# A helical minibinder at the active site of nucleoside diphosphate kinase

A histidine marks the active site of nucleoside diphosphate kinase, where it relays a phosphate from one nucleotide to another. This site, in the enzyme from Bacillota, was the target of a 63-residue minibinder. All structures and binding outcomes described here were computed, not measured.

Target sequence: MAVEQTYIMLKPDAIQRQLLGEIISRIERKGYQIVQAKLMDLDSEIIANHYAHLLEQNFYSKLEAYMLSGPVFAMIVEGEEAIQGMRTLMGPTNVFAAMPGTIRGDFATDLTYNTIHGSDSPEAAEVEIKQFFG

Starting binder: SNYREDFRLMSSDSLQELVEVFKQIVEDYQEKIARGEDPRRNREIVQEIRELIRLLEEMLAER

The two are predicted to dock like this:
């Protein structure tokens, strides 16, 4: 079985709420390996690469300003079925549908401050790993 | 047309974040319109953003 990698990012709200250690602990207890990690400031270049298809829109400068909200903690997580396994551990994107025991079910309190980002397909993981660790 | 294909490669978490940010941006432009700031142009921008929100919400519902 090929070992799979996924992109996981703790959002600024998770860092501000001091959830970093707890979330890392859950990832490791699940049995996944964190193979790269960095606390990083997002900048205009990273935002432009991620939202390249929107660069020419009249609203882009406002989009960029909203996306530059504070540091993130980015990770590459590796293991069998890591993309789906991490999605299960995180809970669904709709945080109000997230079961207790998932990261979002235990900690997220609204759709804007949903704590954690994770790739939901191999294609997205490849793109996001390249964009943020590349 | 092309937005659906561009958005398809983005993770659901990124799409949801865009929806929430676009809603905030719409509110900003609506305040400009209420103040009489370039209301024709700003209404057009709001309509463009609302169409993107509709598309993103549709794509999220399909996932």
């Amino acid at each position: 079985m090929a070992v799979e990698q996924t992109y996981i990012m703790l959002k600024p709200d998770a860092i501000q709420r001091q959830l970093l250690g707890e979330i890392i602990s859950r990832i490791e207890r699940k049995g996944y390996q964190i193979v790269q990690a960095k606390l990083m400031d997002l900048d205009s270049e990273i935002i432009a690469n991620h939202y390249a298809h929107l660069l020419e829109q009249n609203f882009y400068s406002k989009l960029e300003a909203y996306m530059l909200s504070g540091p993130v903690f980015a990770m590459i997580v590796e293991g069998e079925e890591a993309i789906q396994g991490m999605r299960t551990l995180m809970g669904p994107t709709n945080v109000f549908a997230a079961m207790p025991g998932t990261i979002r079910g235990d900690f997220a309190t609204d759709l804007t401050y949903n704590t954690i980002h994770g790739s939901d397909s191999p294609e997205a993981a490849e793109v996001e790993i390249k964009q943020f660790f590349g | 047309s092309n937005y659906r294909e561009d958005f398809r490669l983005m993770s659901s978490d990124s799409l949801q974040e865009l929806v929430e940010v676009f809603k905030q941006i719409v509110e900003d432009y609506q305040e400009k319109i209420a103040r009489g700031e370039d209301p024709r142009r700003n209404r057009e921008i709001v309509q463009e953003i609302r169409e993107l929100i509709r598309l993103l919400e549709e794509m999220l519902a399909e996932r």

In the starting model, the binder's second helix set Asp13 against that histidine, His117, and salt-bridged it to target Arg87 and Arg104. Farther along, binder Leu18, Val21, Phe22 and Ile25 covered a largely hydrophobic surface including target Phe59, Leu63 and Tyr66. Each candidate was made from, and compared with, the best design so far, called the parent sequence.

## 1. Tyr29 to Trp

Mutating binder Tyr29 to Trp left predicted affinity about the same. Either ring, projecting from the second helix, lay against target Lys62. Binder Asp28 gained a contact with that lysine and binder Lys32 no longer crowded it, but without net benefit, so tyrosine stayed.

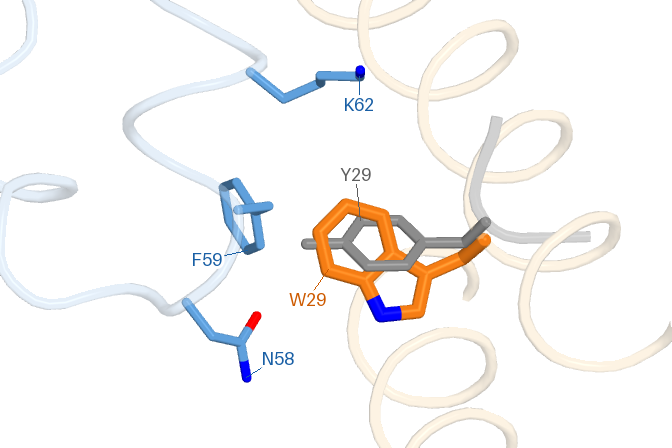
Tyr29 to Trp, with the old side chain gray, the new one orange, and target Asn58, Phe59 and Lys62 blue. Only one of the repeated predictions is pictured each time, with dashes for its possible hydrogen bonds; the description keeps to bonds found in a majority of the models.

## 2. Leu9 to Phe and Ile25 to Leu

With Leu9 to Phe and Ile25 to Leu, predicted affinity fell sharply. Binder Leu9, in a loop, had only grazed target Ala124, whereas Ile25 had nestled among target Lys62, Leu63 and Tyr66. The candidate could not be placed reliably, and neither mutation could be blamed alone.

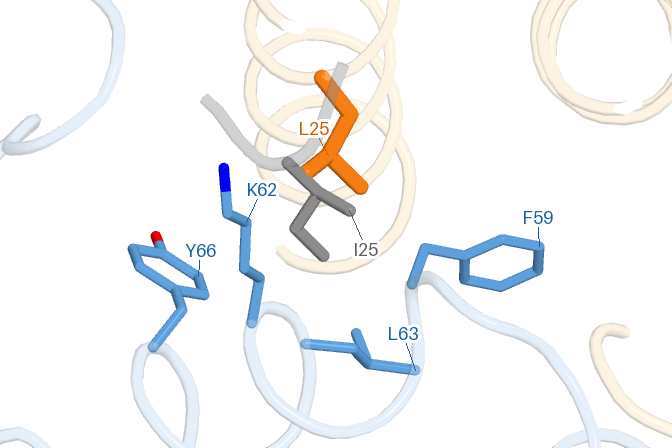
Ile25 to Leu, with target Phe59, Lys62, Leu63 and Tyr66.

## 3. Phe7 to Ile

The Phe7 to Ile candidate scored below the parent sequence. From the binder's first helix, Phe7 had rested on target His53. No dependable binding geometry emerged for the variant, but a flat ring may suit the histidine better than a branched side chain.

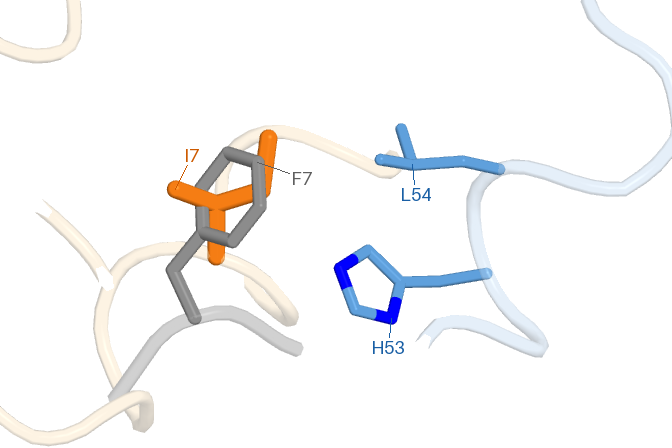
Phe7 to Ile, with target His53 and Leu54.

## 4. Ser11 to Gly and Glu17 to Leu

Together, Ser11 to Gly and Glu17 to Leu were predicted to diminish binding greatly. The binder's loop serine had hydrogen-bonded to target Glu128, and its helical Glu17 had touched target Met67. The new complex was too uncertain to interpret, although glycine would remove the hydroxyl and might loosen the loop.

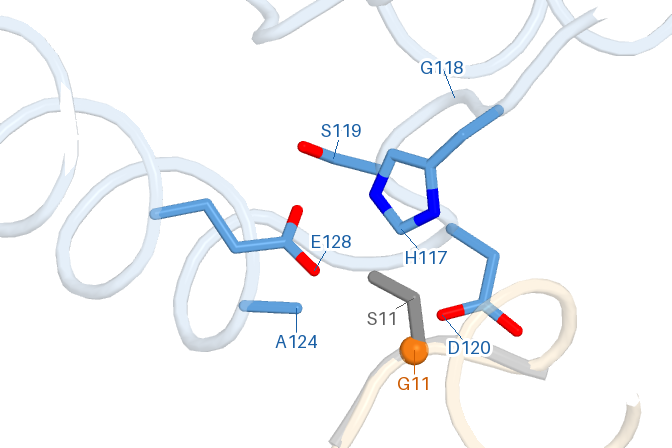
Ser11 to Gly, with the variant laid onto the earlier pose beside target His117, Asp120 and Glu128.

## 5. Ser12 to Thr

Ser12 to Thr scored level with the parent sequence and was not kept. At the start of the binder's second helix, threonine preserved the backbone and side-chain hydrogen bonds to target Asp120. Its added contact with target Thr93 brought no evident gain.

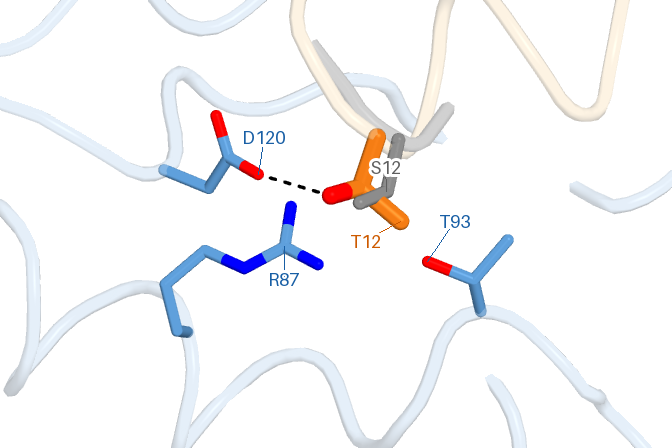
Ser12 to Thr, with target Arg87, Thr93 and Asp120.

## 6. Glu17 to Asp and Glu20 to Asn

Predicted affinity held steady after Glu17 to Asp and Glu20 to Asn. Binder residue 17 traded its contact with target Met67 for a salt bridge to Lys11. Binder residue 20 still touched target Thr112, but now hydrogen-bonded to the backbone of Leu111 instead of packing against it. Neither mutation was retained.

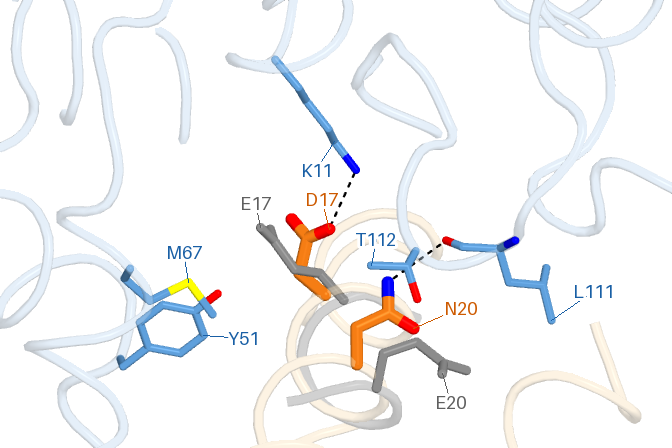
Glu17 to Asp and Glu20 to Asn, with target Lys11, Met67, Leu111 and Thr112.

## 7. Gln24 to Leu and Glu44 to Met

The modelled interface improved with Gln24 to Leu and Glu44 to Met, and both entered the parent sequence. Binder Leu24 lay on target Tyr66 as glutamine had, plausibly offering the ring a more hydrophobic partner. Residue 44, in the binder's third helix, had no persistent target contact in either form, though an indirect contribution remained possible.

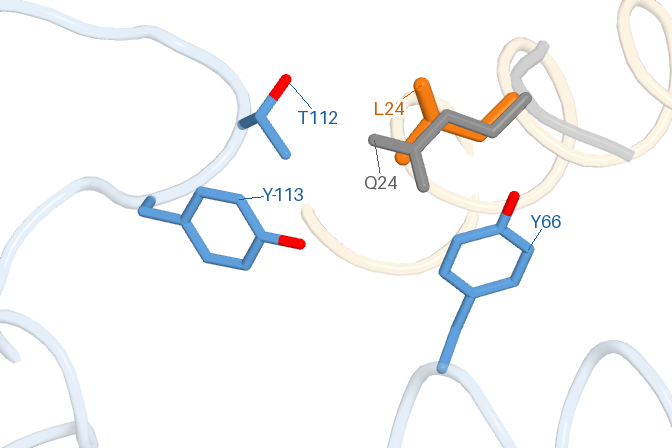
Gln24 to Leu, with target Tyr66, Thr112 and Tyr113.

## 8. Ser11 to His and Glu17 to Trp

Ser11 to His with Glu17 to Trp made the candidate far less likely to bind, by the model. The tryptophan reached target Met9, Lys11 and Leu42 as well as Met67, while the histidine touched target Ala124 but lacked serine's bond to Glu128. Binder Asp13 also lost its hydrogen bond to target Thr93, and binder Arg63 its salt bridge to target Asp120. Extra packing apparently could not repay these polar losses.

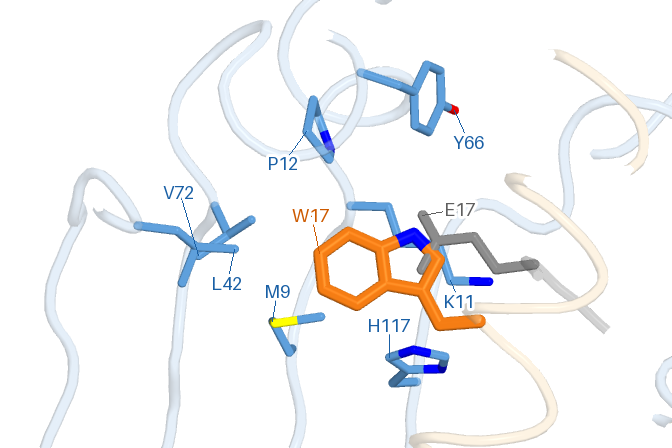
Glu17 to Trp, with target Met9, Lys11, Leu42 and His117.

## 9. Ser12 to Phe and Ile25 to Gly

Predicted affinity fell with Ser12 to Phe and Ile25 to Gly. The binder sat differently, and neither new residue held a steady contact. Losing the hydrogen bonds to target Asp120, the packing against target Lys62, Leu63 and Tyr66, or both probably unseated the second helix.

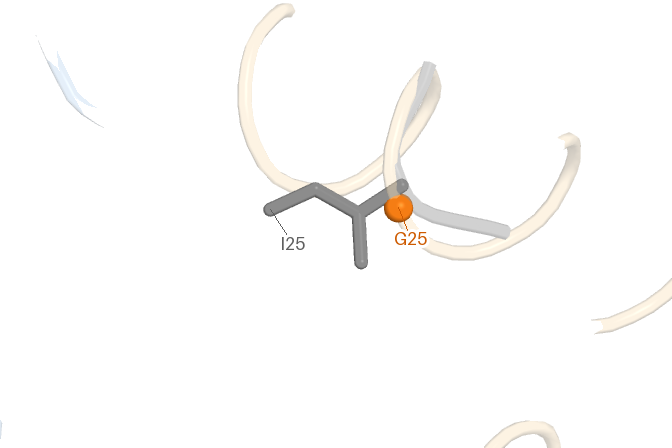
Ile25 to Gly, with the old binder laid onto the new pose and no target residue near enough to draw.

## 10. Tyr3 to Glu and Glu20 to Asn

Tyr3 to Glu and Glu20 to Asn made little difference to predicted binding and were set aside. Near the binder's amino terminus, residue 3 lost its contacts with target Leu54 and Gln57, while Asn20 again bonded to the backbone of target Leu111. Contacts gained between binder Leu9 and target Glu123, and between binder Ser14 and target His50, may have compensated.

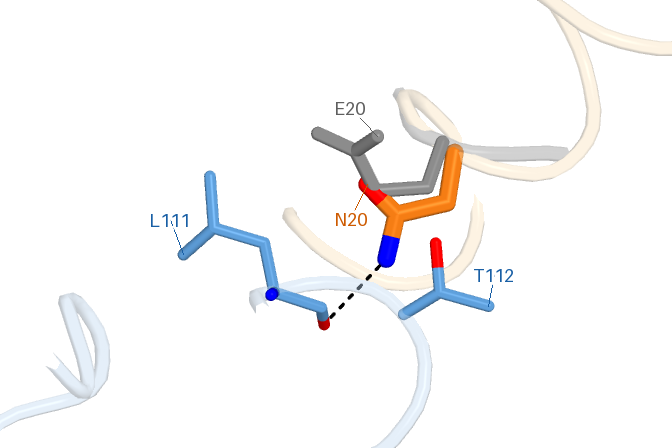
Glu20 to Asn, with target Leu111 and Thr112.

## 11. Asp6 to Asn

The modelled interface was no better or worse for Asp6 to Asn, so aspartate remained. Both similarly shaped side chains leaned from the first helix onto target His53, suggesting that charge mattered little there.

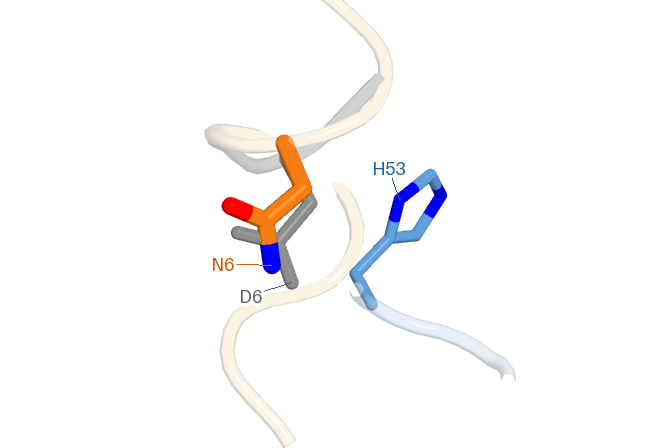
Asp6 to Asn, with target His53.

## 12. Phe22 to Leu

Phe22 to Leu was predicted to boost binding and was carried forward. Leucine kept the contact with target Phe59, and binder Phe7 now also reached target Leu54. The smaller hydrophobic side chain may have let neighboring residues settle more closely.

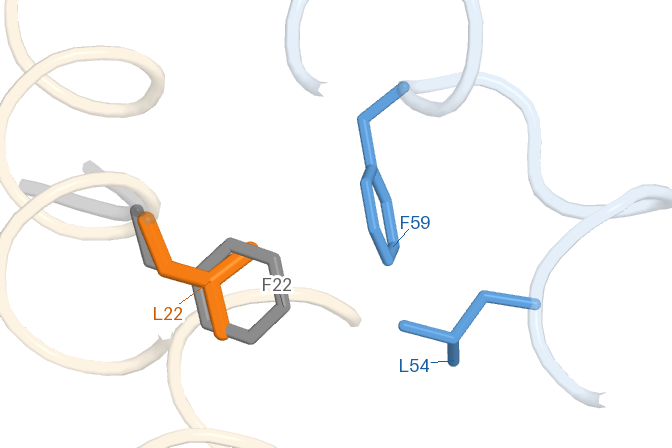
Phe22 to Leu, with target Leu54 and Phe59.

## 13. Asp13 to Asn and Val21 to Ile

The candidate bearing Asp13 to Asn and Val21 to Ile scored far below the parent sequence. It yielded no trustworthy complex. Neutral asparagine could not reproduce the salt bridges to target Arg87 and Arg104, a likely cause, but isoleucine might also have crowded valine's place against target Tyr66 and Met67.

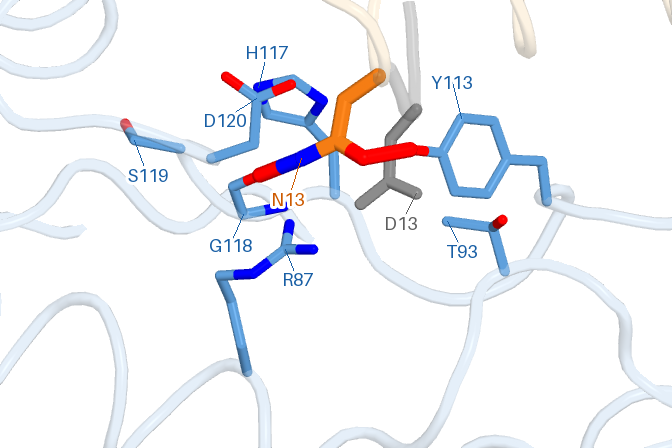
Asp13 to Asn, with target Arg87, Thr93, His117 and Gly118.

## 14. Leu9 to His and Ser11 to Glu

With the loop mutations Leu9 to His and Ser11 to Glu, the modelled interface deteriorated. Histidine gave up leucine's contact with target Glu123. Glutamate hydrogen-bonded to target His117 and the Asp120 backbone, but was probably repelled by the nearby carboxylates of target Asp120 and Glu128. Binder Ser12 lost a hydrogen bond and Arg63 its salt bridge to Asp120, and binder Asp13 no longer rested on His117.

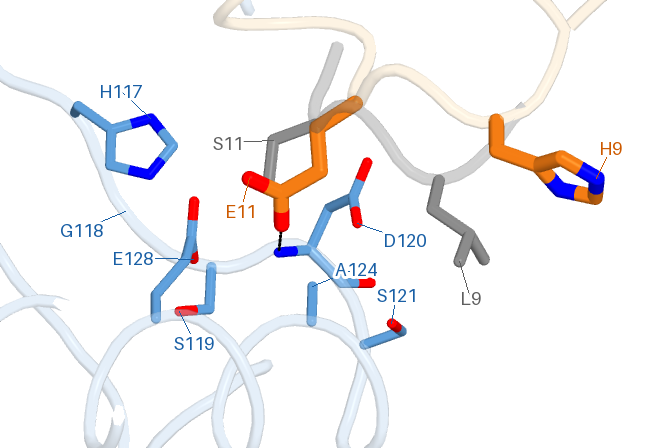
Ser11 to Glu and Leu9 to His, with target His117, Asp120, Ala124 and Glu128.

## 15. Tyr3 to His and Lys32 to Glu

Predicted affinity rose sharply with Tyr3 to His and Lys32 to Glu, and both joined the parent sequence. Binder Lys32, late in the second helix, had faced the like charge of target Lys62; glutamate formed a salt bridge instead. Binder Tyr29 gained a hydrogen bond to the backbone of target Asn58, while His3 lacked tyrosine's bond to target Gln57. Charge reversal seemed the likelier explanation, though it was never tested alone.

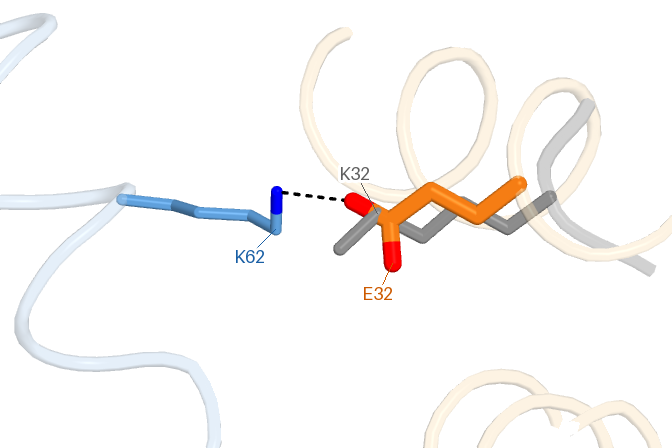
Lys32 to Glu, with target Lys62.

## 16. Ser14 to Tyr and Glu20 to Trp

After Ser14 to Tyr and Glu20 to Trp, the modelled interface deteriorated severely. Binder Ser14 had only brushed target His50, His117 and Glu128; tyrosine pressed against these and Met9. Tryptophan kept glutamate's contacts with target Leu111 and Thr112. The contacts did not explain the decline, though added bulk on the second helix may have fitted poorly.

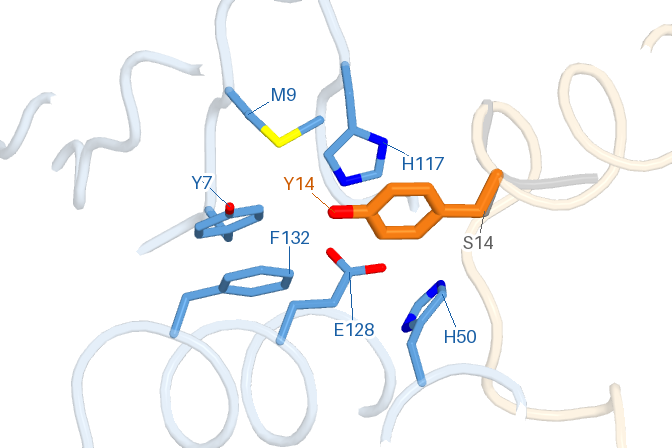
Ser14 to Tyr, with target Met9, His50, His117 and Glu128.

## 17. Glu20 to Thr and Ile49 to Val

Glu20 to Thr and Ile49 to Val left predicted affinity essentially unchanged and were not adopted. Threonine touched target Thr112 but no longer Leu111, and valine, though shorter, still reached target Phe59 from the third helix.

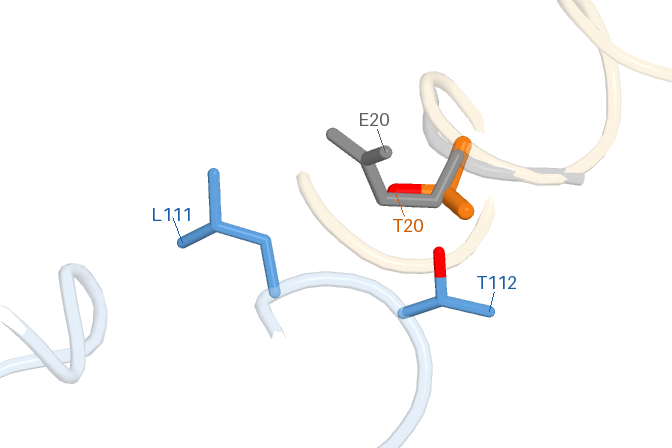
Glu20 to Thr, with target Leu111 and Thr112.

## The resulting design and the target's preferences

Candidate 15 was the best overall, scoring far above the starting binder. It carried Tyr3 to His, Phe22 to Leu, Gln24 to Leu, Lys32 to Glu and Glu44 to Met.

Final binder: SNHREDFRLMSSDSLQELVEVLKLIVEDYQEEIARGEDPRRNRMIVQEIRELIRLLEEMLAER

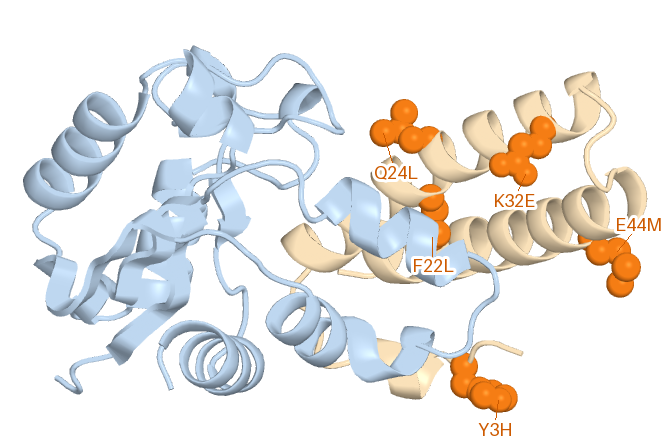
The whole final complex, with the target pale blue, the binder pale orange, and side chains that differ from the start as orange spheres.

At the polar end of the site, the predictions favored a binder with aspartate at 13 facing target Arg87 and Arg104, serine at 11 and 14, and a small hydroxyl side chain at 12 for target Asp120. Along the hydrophobic surface, they favored a binder that retained Leu18, Val21 and Ile25, with leucines at 22 and 24 against target Phe59 and Tyr66. At the edges, they favored an aromatic ring at binder position 7 for target His53 and an acid at 32 for target Lys62.

Binder positions 3, 6, 20, 29 and 49 tolerated some variation. The predictions disfavored candidates that neutralized binder residue 13, replaced Ser11 or Ile25, or put large aromatics at 12, 14, 17 or 20, although each of these cautions rested on paired mutations.